The target surface covered by the nanobody (VHH) studied here combines helix faces with neighbouring loops, and offers greasy patches beside polar and charged side chains. It belongs to a plant protein from *Phaseolus vulgaris*, a bifunctional inhibitor/lipid transfer protein/seed storage helical domain-containing protein, of which the sequence shown may be one domain. Structures and outcomes alike are computed; no change in binding reported here has been measured.

Target sequence: MVWPTRLSEGQMPASCDEYNPLFSPCVPYLVNPDFGIPSPRCCAGAAQVFGKANNPAAIQKLCTCLVVTMPSLSFKPQKLTQLSAACKIKLLFPIDKCIKA
Starting binder sequence: QVQLQESGGGLVQAGGSLRLSCAASGISSLGAMVAWYRQTPGKQRERIAIIDEDGRTSYVDSVKGRFTISRDDAKNTMYLQMNSLIPEDTAVYYCNLVRLLGGRLRNFWGRGTQVTVSS

Residues are numbered sequentially along each chain, not by an antibody scheme. In the starting model, CDR1 residue Met33 packs on the target's Val27, Pro28 and Val31. CDR2 spans the loop from Asn32 to Arg41, and CDR3 reaches Asn20, Ser24 and Leu73. This binder is the first reference; each design is compared with the reference of its moment.

The first design, Met33Ala with Glu53Gln and Arg106Phe, carries a predicted loss of affinity. Met33 in CDR1 covers target Val27, Pro28 and Val31, whereas Ala33 keeps only Pro28. In CDR2, Gln53 still touches target Arg41, but without a charge; in CDR3, Phe106 finds no stable partner. The binder also shifts in the model. The smaller side chain at 33 may leave the greasy patch less well covered, though the three substitutions cannot be separated. The reference stays.

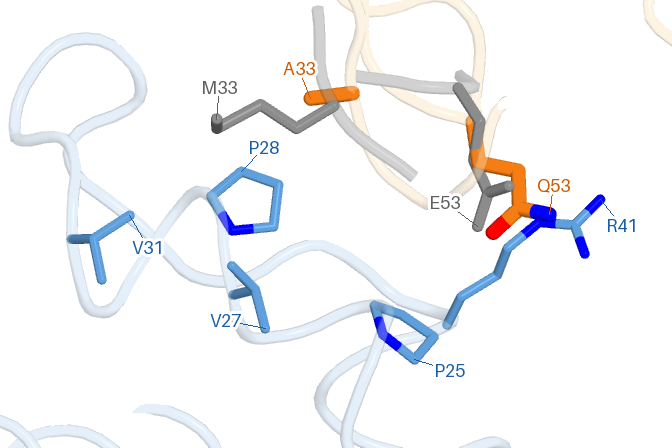
Met33Ala and Glu53Gln near target Val27, Pro28, Val31 and Arg41, with the old side chains gray, the new ones orange and the target's residues blue. Throughout, dashed lines are the polar contacts of just the one model drawn; the text follows the consensus of the predictions, so the two can differ.

Our calculations indicate that Asp52Asn strongly disfavors complex formation with the target. Asp52, in CDR2, lies against target Pro28 and Phe35; with Asn52 the model settles on no reliable placement. The substitution removes a negative charge at nearly constant size, yet Asp52 has no charged partner in the reference, so the contacts do not explain the size of the loss. The reference is unchanged.

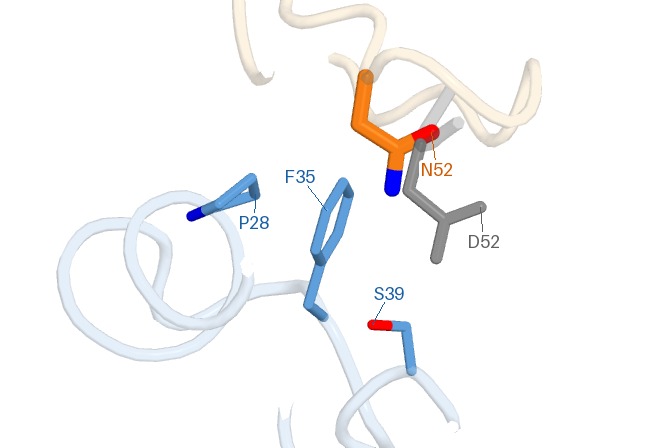
Asp52Asn beside target Pro28, Phe35 and Ser39.

If Leu105Asn were made, binding of this binder to the target would probably be compromised. Leu105 in CDR3 packs on target Ser24 and Leu73. Asn105 rests on Ser72 and Leu73 instead, and the pose moves, bringing Ala32 against Pro28. A polar side chain is probably a poorer match for Leu73 than a greasy one. Leu105 is retained.

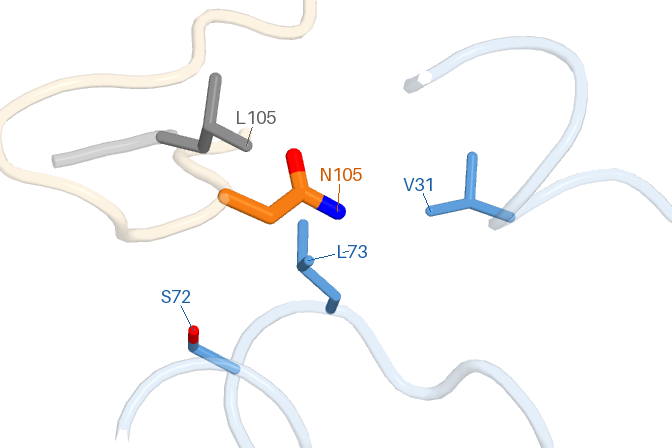
Leu105Asn near target Val31, Ser72 and Leu73.

The predicted affinity of the binder following Glu53Asn, compared with the reference, decreases. Asn53 still packs on target Arg41 and adds a hydrogen bond to it through its own backbone. Asp54 and Ser58 also gain hydrogen bonds, to target Ser39 and Asp34, while Asp52 loses Phe35. More hydrogen bonds thus accompany a worse prediction, perhaps because a negative charge beside Arg41 is gone. Glu53 stays in the reference.

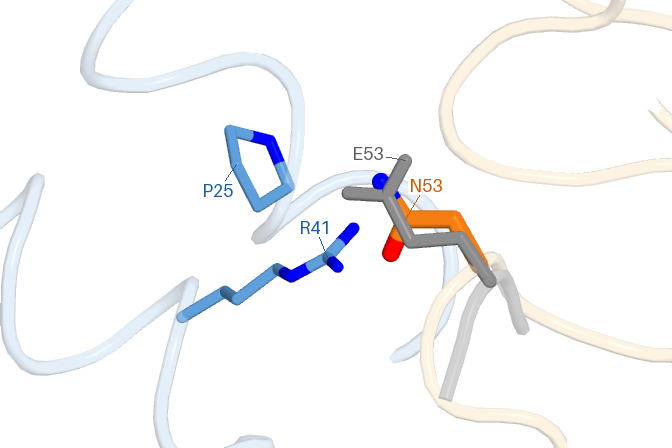
Glu53Asn near target Pro25 and Arg41.

The variant combining Glu53Ile, Asp54Glu and Ser58Ala shows a large predicted loss of affinity. All three positions lie in CDR2: in the reference, Glu53 and Asp54 meet target Arg41, the latter through a salt bridge, and Ser58 packs on Phe35. The altered loop has no trustworthy pose. Ile53 cannot offer Arg41 a charge, which may contribute, but Glu54 keeps its charge and the three effects remain entangled. The reference holds.

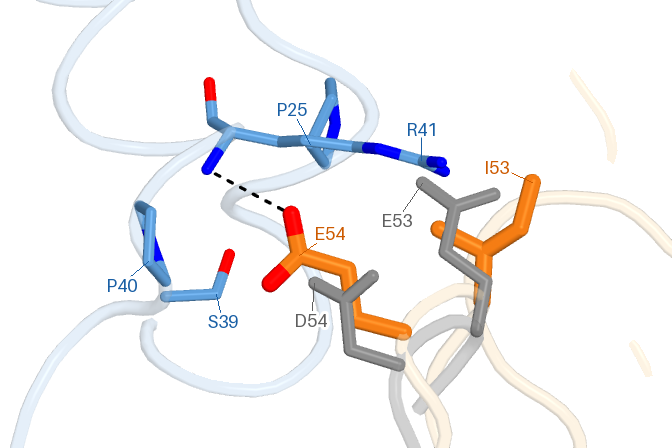
Glu53Ile and Asp54Glu near target Pro25, Ser39, Pro40 and Arg41.

Our calculations indicate that Asp54Pro, Ser58Val and Gly103Arg together strongly disfavor complex formation with the target. Asp54 has its salt bridge with target Arg41, Ser58 its contact with Phe35, and Gly103, in CDR3, a backbone hydrogen bond to Asn20. None of the replacements is placed with confidence. Pro54 cannot supply the acid that pairs with Arg41, a possible part of the loss, but no single substitution can be held responsible. Nothing is carried forward.

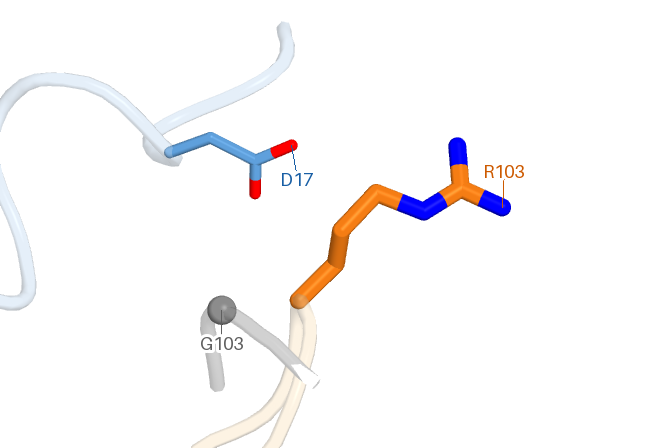
Gly103Arg near target Asp17.

If Ala32Val were made, binding of this binder to the target would probably be improved. Ala32, in CDR1, makes only marginal contact with target Ser24 and Pro28; Val32 packs on Ser24 and Val27. In CDR2, the Ser58 side chain also gains a hydrogen bond to the backbone of Asp34. The larger greasy side chain probably fills space that alanine leaves open. Val32 is carried forward into a new reference.

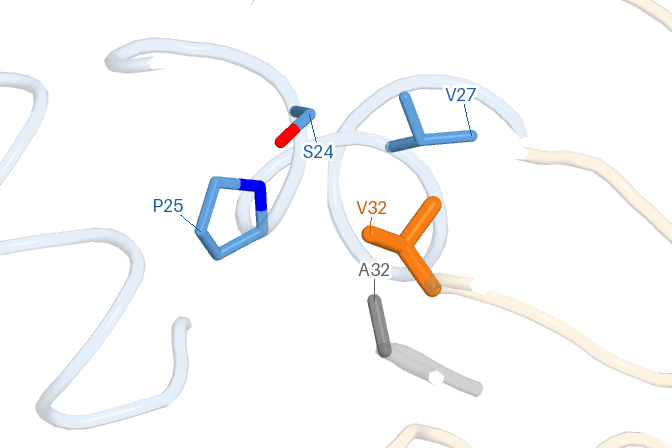
Ala32Val near target Ser24, Pro25 and Val27.

The predicted affinity following Val32Ile, Asp54Asn and Leu105Ile, compared with the new reference, is maintained. Ile32 packs on target Ser24 and Pro28 rather than Ser24 and Val27. Asn54 gives up the salt bridge with Arg41 and only grazes Ser39, while Ile105 keeps the contacts of Leu105 and adds Asn20. Elsewhere, Arg47 loses Asn32 and Ser58 rearranges its hydrogen bonds. Gains and losses may offset one another, but the shares are unknown. The reference remains.

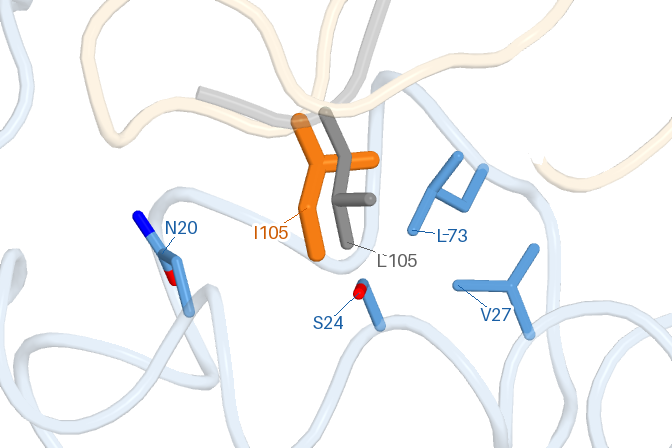
Leu105Ile near target Asn20, Ser24, Val27 and Leu73.

The variant Gly103Arg, Arg104Lys and Leu105Trp shows a predicted gain in affinity. All three lie in CDR3. Gly103 has one backbone hydrogen bond to target Asn20; Arg103 packs on Met12 and Ala14, bonds backbone to backbone with Met12 and forms a salt bridge with Asp17. That salt bridge previously belonged to Arg104, whose replacement, Lys104, instead bonds to the backbone of Glu9. Trp105 keeps Ser24, Val27 and Leu73 and adds Thr69 and Ser72. The larger aromatic surface may help, though the gain belongs to the set. All three enter the reference.

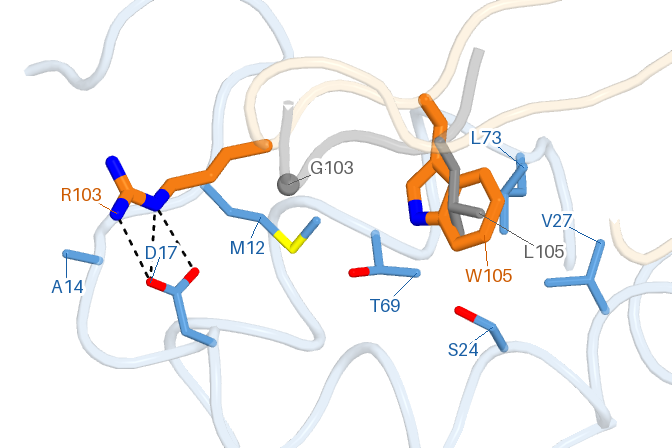
Gly103Arg and Leu105Trp near target Met12, Ala14, Asp17, Ser24, Val27, Thr69 and Leu73.

Our calculations indicate that Arg56Tyr, Leu100Arg and Arg103Glu together strongly disfavor complex formation with the target. In the reference, Arg56 bonds to the backbone of target Ile37 and packs on Ser39, Leu100 packs on Met12 and Asn20, and Arg103 pairs with Asp17. The variant has no dependable pose. Glu103 would bring a negative charge towards Asp17, a likely but unisolated source of trouble. The reference is kept.

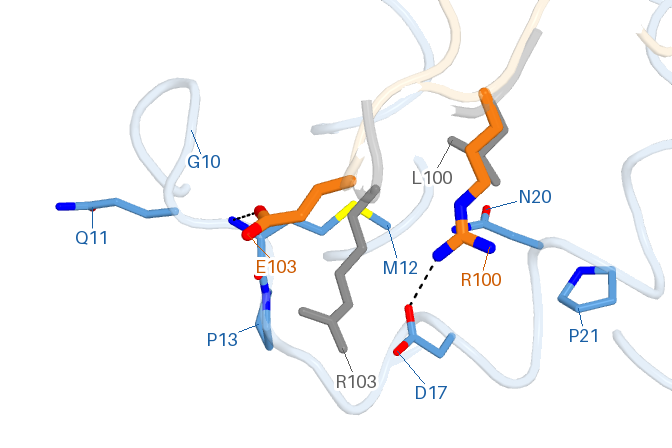
Leu100Arg and Arg103Glu near target Gly10, Gln11, Met12, Pro13, Asp17, Asn20 and Pro21.

If Asp54Asn, Arg103Trp and Lys104Thr were made, binding of this binder to the target would probably be severely compromised. Asn54 loses the salt bridge with target Arg41. Trp103 packs on Glu9 and Met12 and regains a backbone hydrogen bond to Asn20, but has no charge for Asp17; Thr104 holds no lasting contact. The pose shifts as well. Two lost salt bridges plausibly weigh on the result, without a way to divide it. The reference does not change.

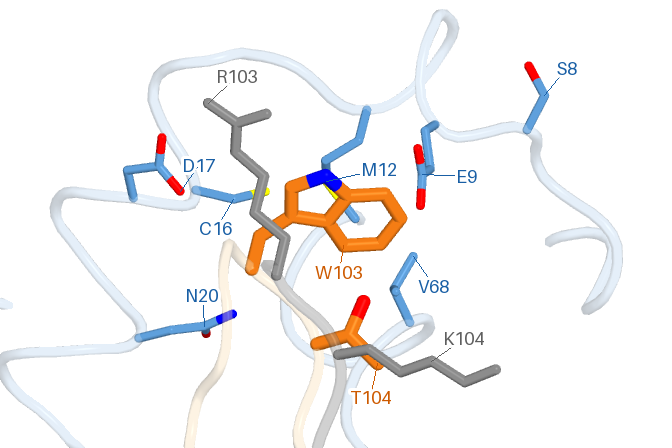
Arg103Trp and Lys104Thr near target Ser8, Glu9, Met12, Cys16, Asp17, Asn20 and Val68.

The predicted affinity following Ile50Ser, compared with the reference, is maintained. Ile50, in CDR2, packs on target Pro28, Asn32 and Phe35; Ser50 exchanges this for a hydrogen bond to Asn32. Ser58 also bonds to Asn32 and packs on Asp34, but leaves Phe35, and Met33 leaves Val31. The polar contacts may compensate for the lost greasy ones. Ile50 remains in the reference.

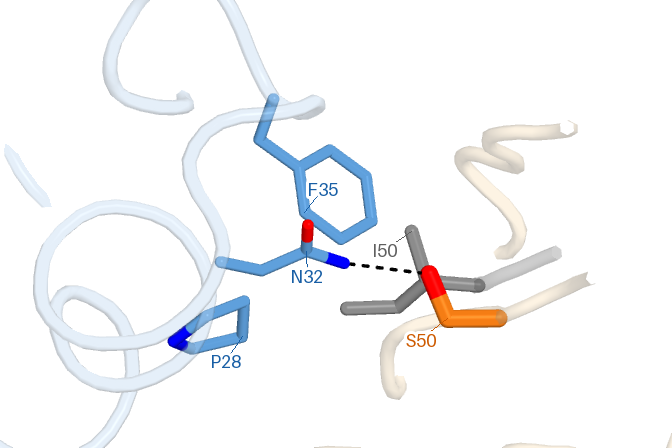
Ile50Ser near target Pro28, Asn32 and Phe35.

The variant Arg103Gly shows a predicted loss of affinity. Gly103 only brushes target Asn20 and Thr69, and the contacts of Arg103 with Met12, Ala14 and Asp17 disappear. Leu100 also leaves Met12, and Trp105 leaves Ser72. As the only substitution, it isolates the value of arginine over glycine here, probably owed in part to the charge facing Asp17. Arg103 is retained.

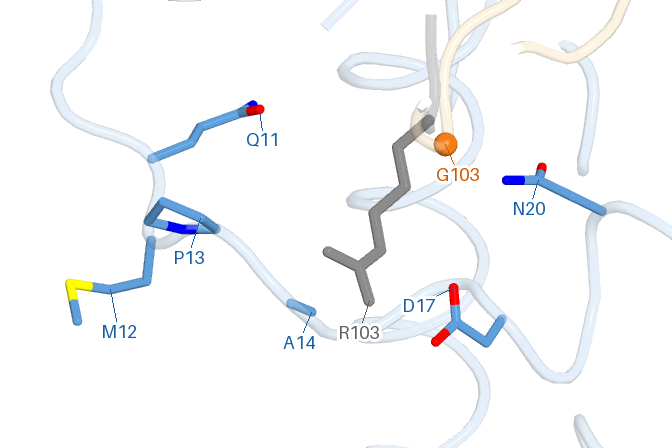
Arg103Gly near target Gln11, Met12, Pro13, Ala14, Asp17 and Asn20.

Our calculations indicate that Ile50Ser, Ser58Thr and Leu101Val together favor complex formation with the target. Ser50 again trades packing for a hydrogen bond to target Asn32. Thr58 packs on Asp34 and Phe35, giving up the hydrogen bond of Ser58 to the Asp34 backbone, and residue 101 has no stable contact before or after. Met33 now reaches Asn32 and Phe35. Since Ile50Ser alone is neutral, the extra bulk of Thr58 may matter, but the combination does not prove it. All three substitutions join the reference.

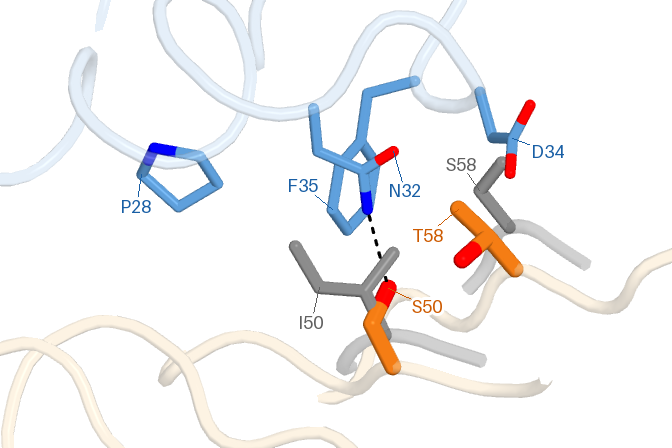
Ile50Ser and Ser58Thr near target Pro28, Asn32, Asp34 and Phe35.

If Trp105Leu were made, binding of this binder to the target would probably be compromised. Both side chains pack on target Ser24, Val27 and Leu73, so the list of partners does not separate them. The pose shifts: Met33 returns to Val31 but leaves Asn32 and Phe35, and Val32 leaves Pro28. Leucine's smaller surface may be the weakness. Trp105 stays.

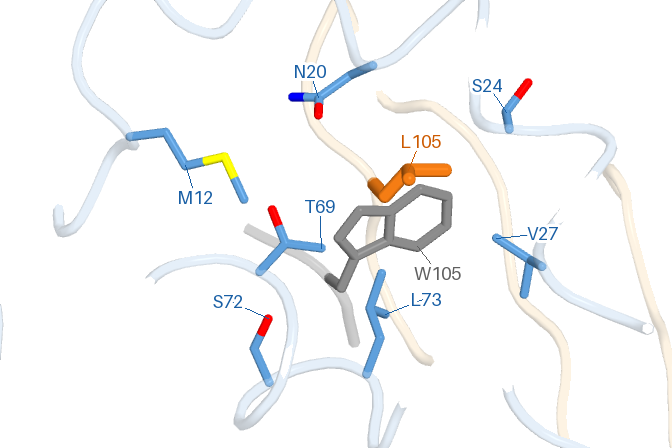
Trp105Leu near target Met12, Asn20, Ser24, Val27, Thr69, Ser72 and Leu73.

The predicted affinity following Thr58Arg, Leu100Ile and Arg103Gly, compared with the reference, decreases greatly. Arg58 gains a salt bridge with target Asp34 but loses Phe35, and Ile100 keeps the contact with Asn20. Gly103 again forfeits the salt bridge with Asp17, touching Met12, Asn20 and Thr69 only in passing. The pose shifts, and Met33 loses Asn32 and Phe35. Losing Arg103 probably contributes, as its isolated replacement suggests, but the other two shares are unresolved. The reference stands.

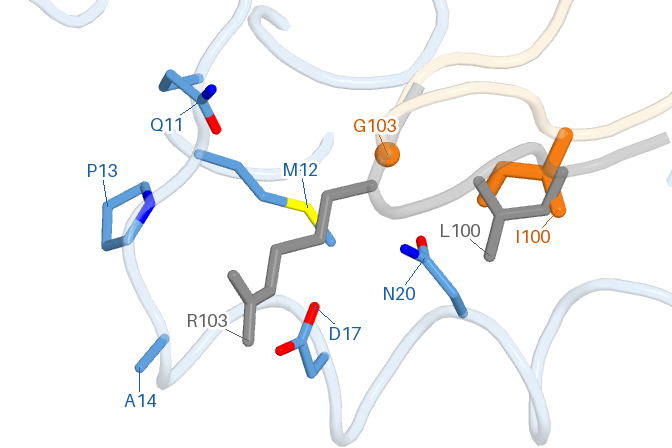
Leu100Ile and Arg103Gly near target Gln11, Met12, Pro13, Ala14, Asp17 and Asn20.

The best design overall is therefore the reference that carries Ala32Val, Ile50Ser, Ser58Thr, Leu101Val, Gly103Arg, Arg104Lys and Leu105Trp. Its predicted affinity is far better than that of the starting binder, and its modelled interface is confident.

Final binder sequence: QVQLQESGGGLVQAGGSLRLSCAASGISSLGVMVAWYRQTPGKQRERIASIDEDGRTTYVDSVKGRFTISRDDAKNTMYLQMNSLIPEDTAVYYCNLVRLVGRKWRNFWGRGTQVTVSS

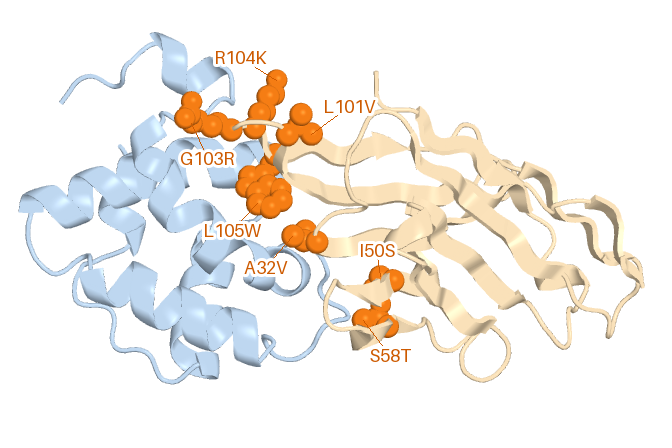
The whole final complex, with the target pale blue, the binder pale orange and the side chains that differ from the start shown as orange spheres.

The predictions favor a binder that meets this target with three kinds of surface. Against target Ser24, Val27, Pro28 and Leu73, they favor greasy bulk: valine over alanine at 32, and at 105 tryptophan over leucine, itself better than asparagine. Met33 appears to belong to the same patch, though its replacement is tried only in company. Near target Arg41, they favor an acid at 53, where asparagine alone is worse. Asp54 pairs with Arg41 too, but its asparagine variant also occurs in a neutral combination, so that charge may not be indispensable. Asp52 should be kept, although the reason is unclear. Facing target Asp17, arginine at 103 is favored over glycine; glutamate and tryptophan there appear only in losing combinations. Position 50 tolerates serine beside Asn32, and threonine at 58 is promising but not isolated. The predictions advise against shrinking the greasy contacts, removing the acid at 53 or the base at 103, and judging a substitution by new hydrogen bonds alone.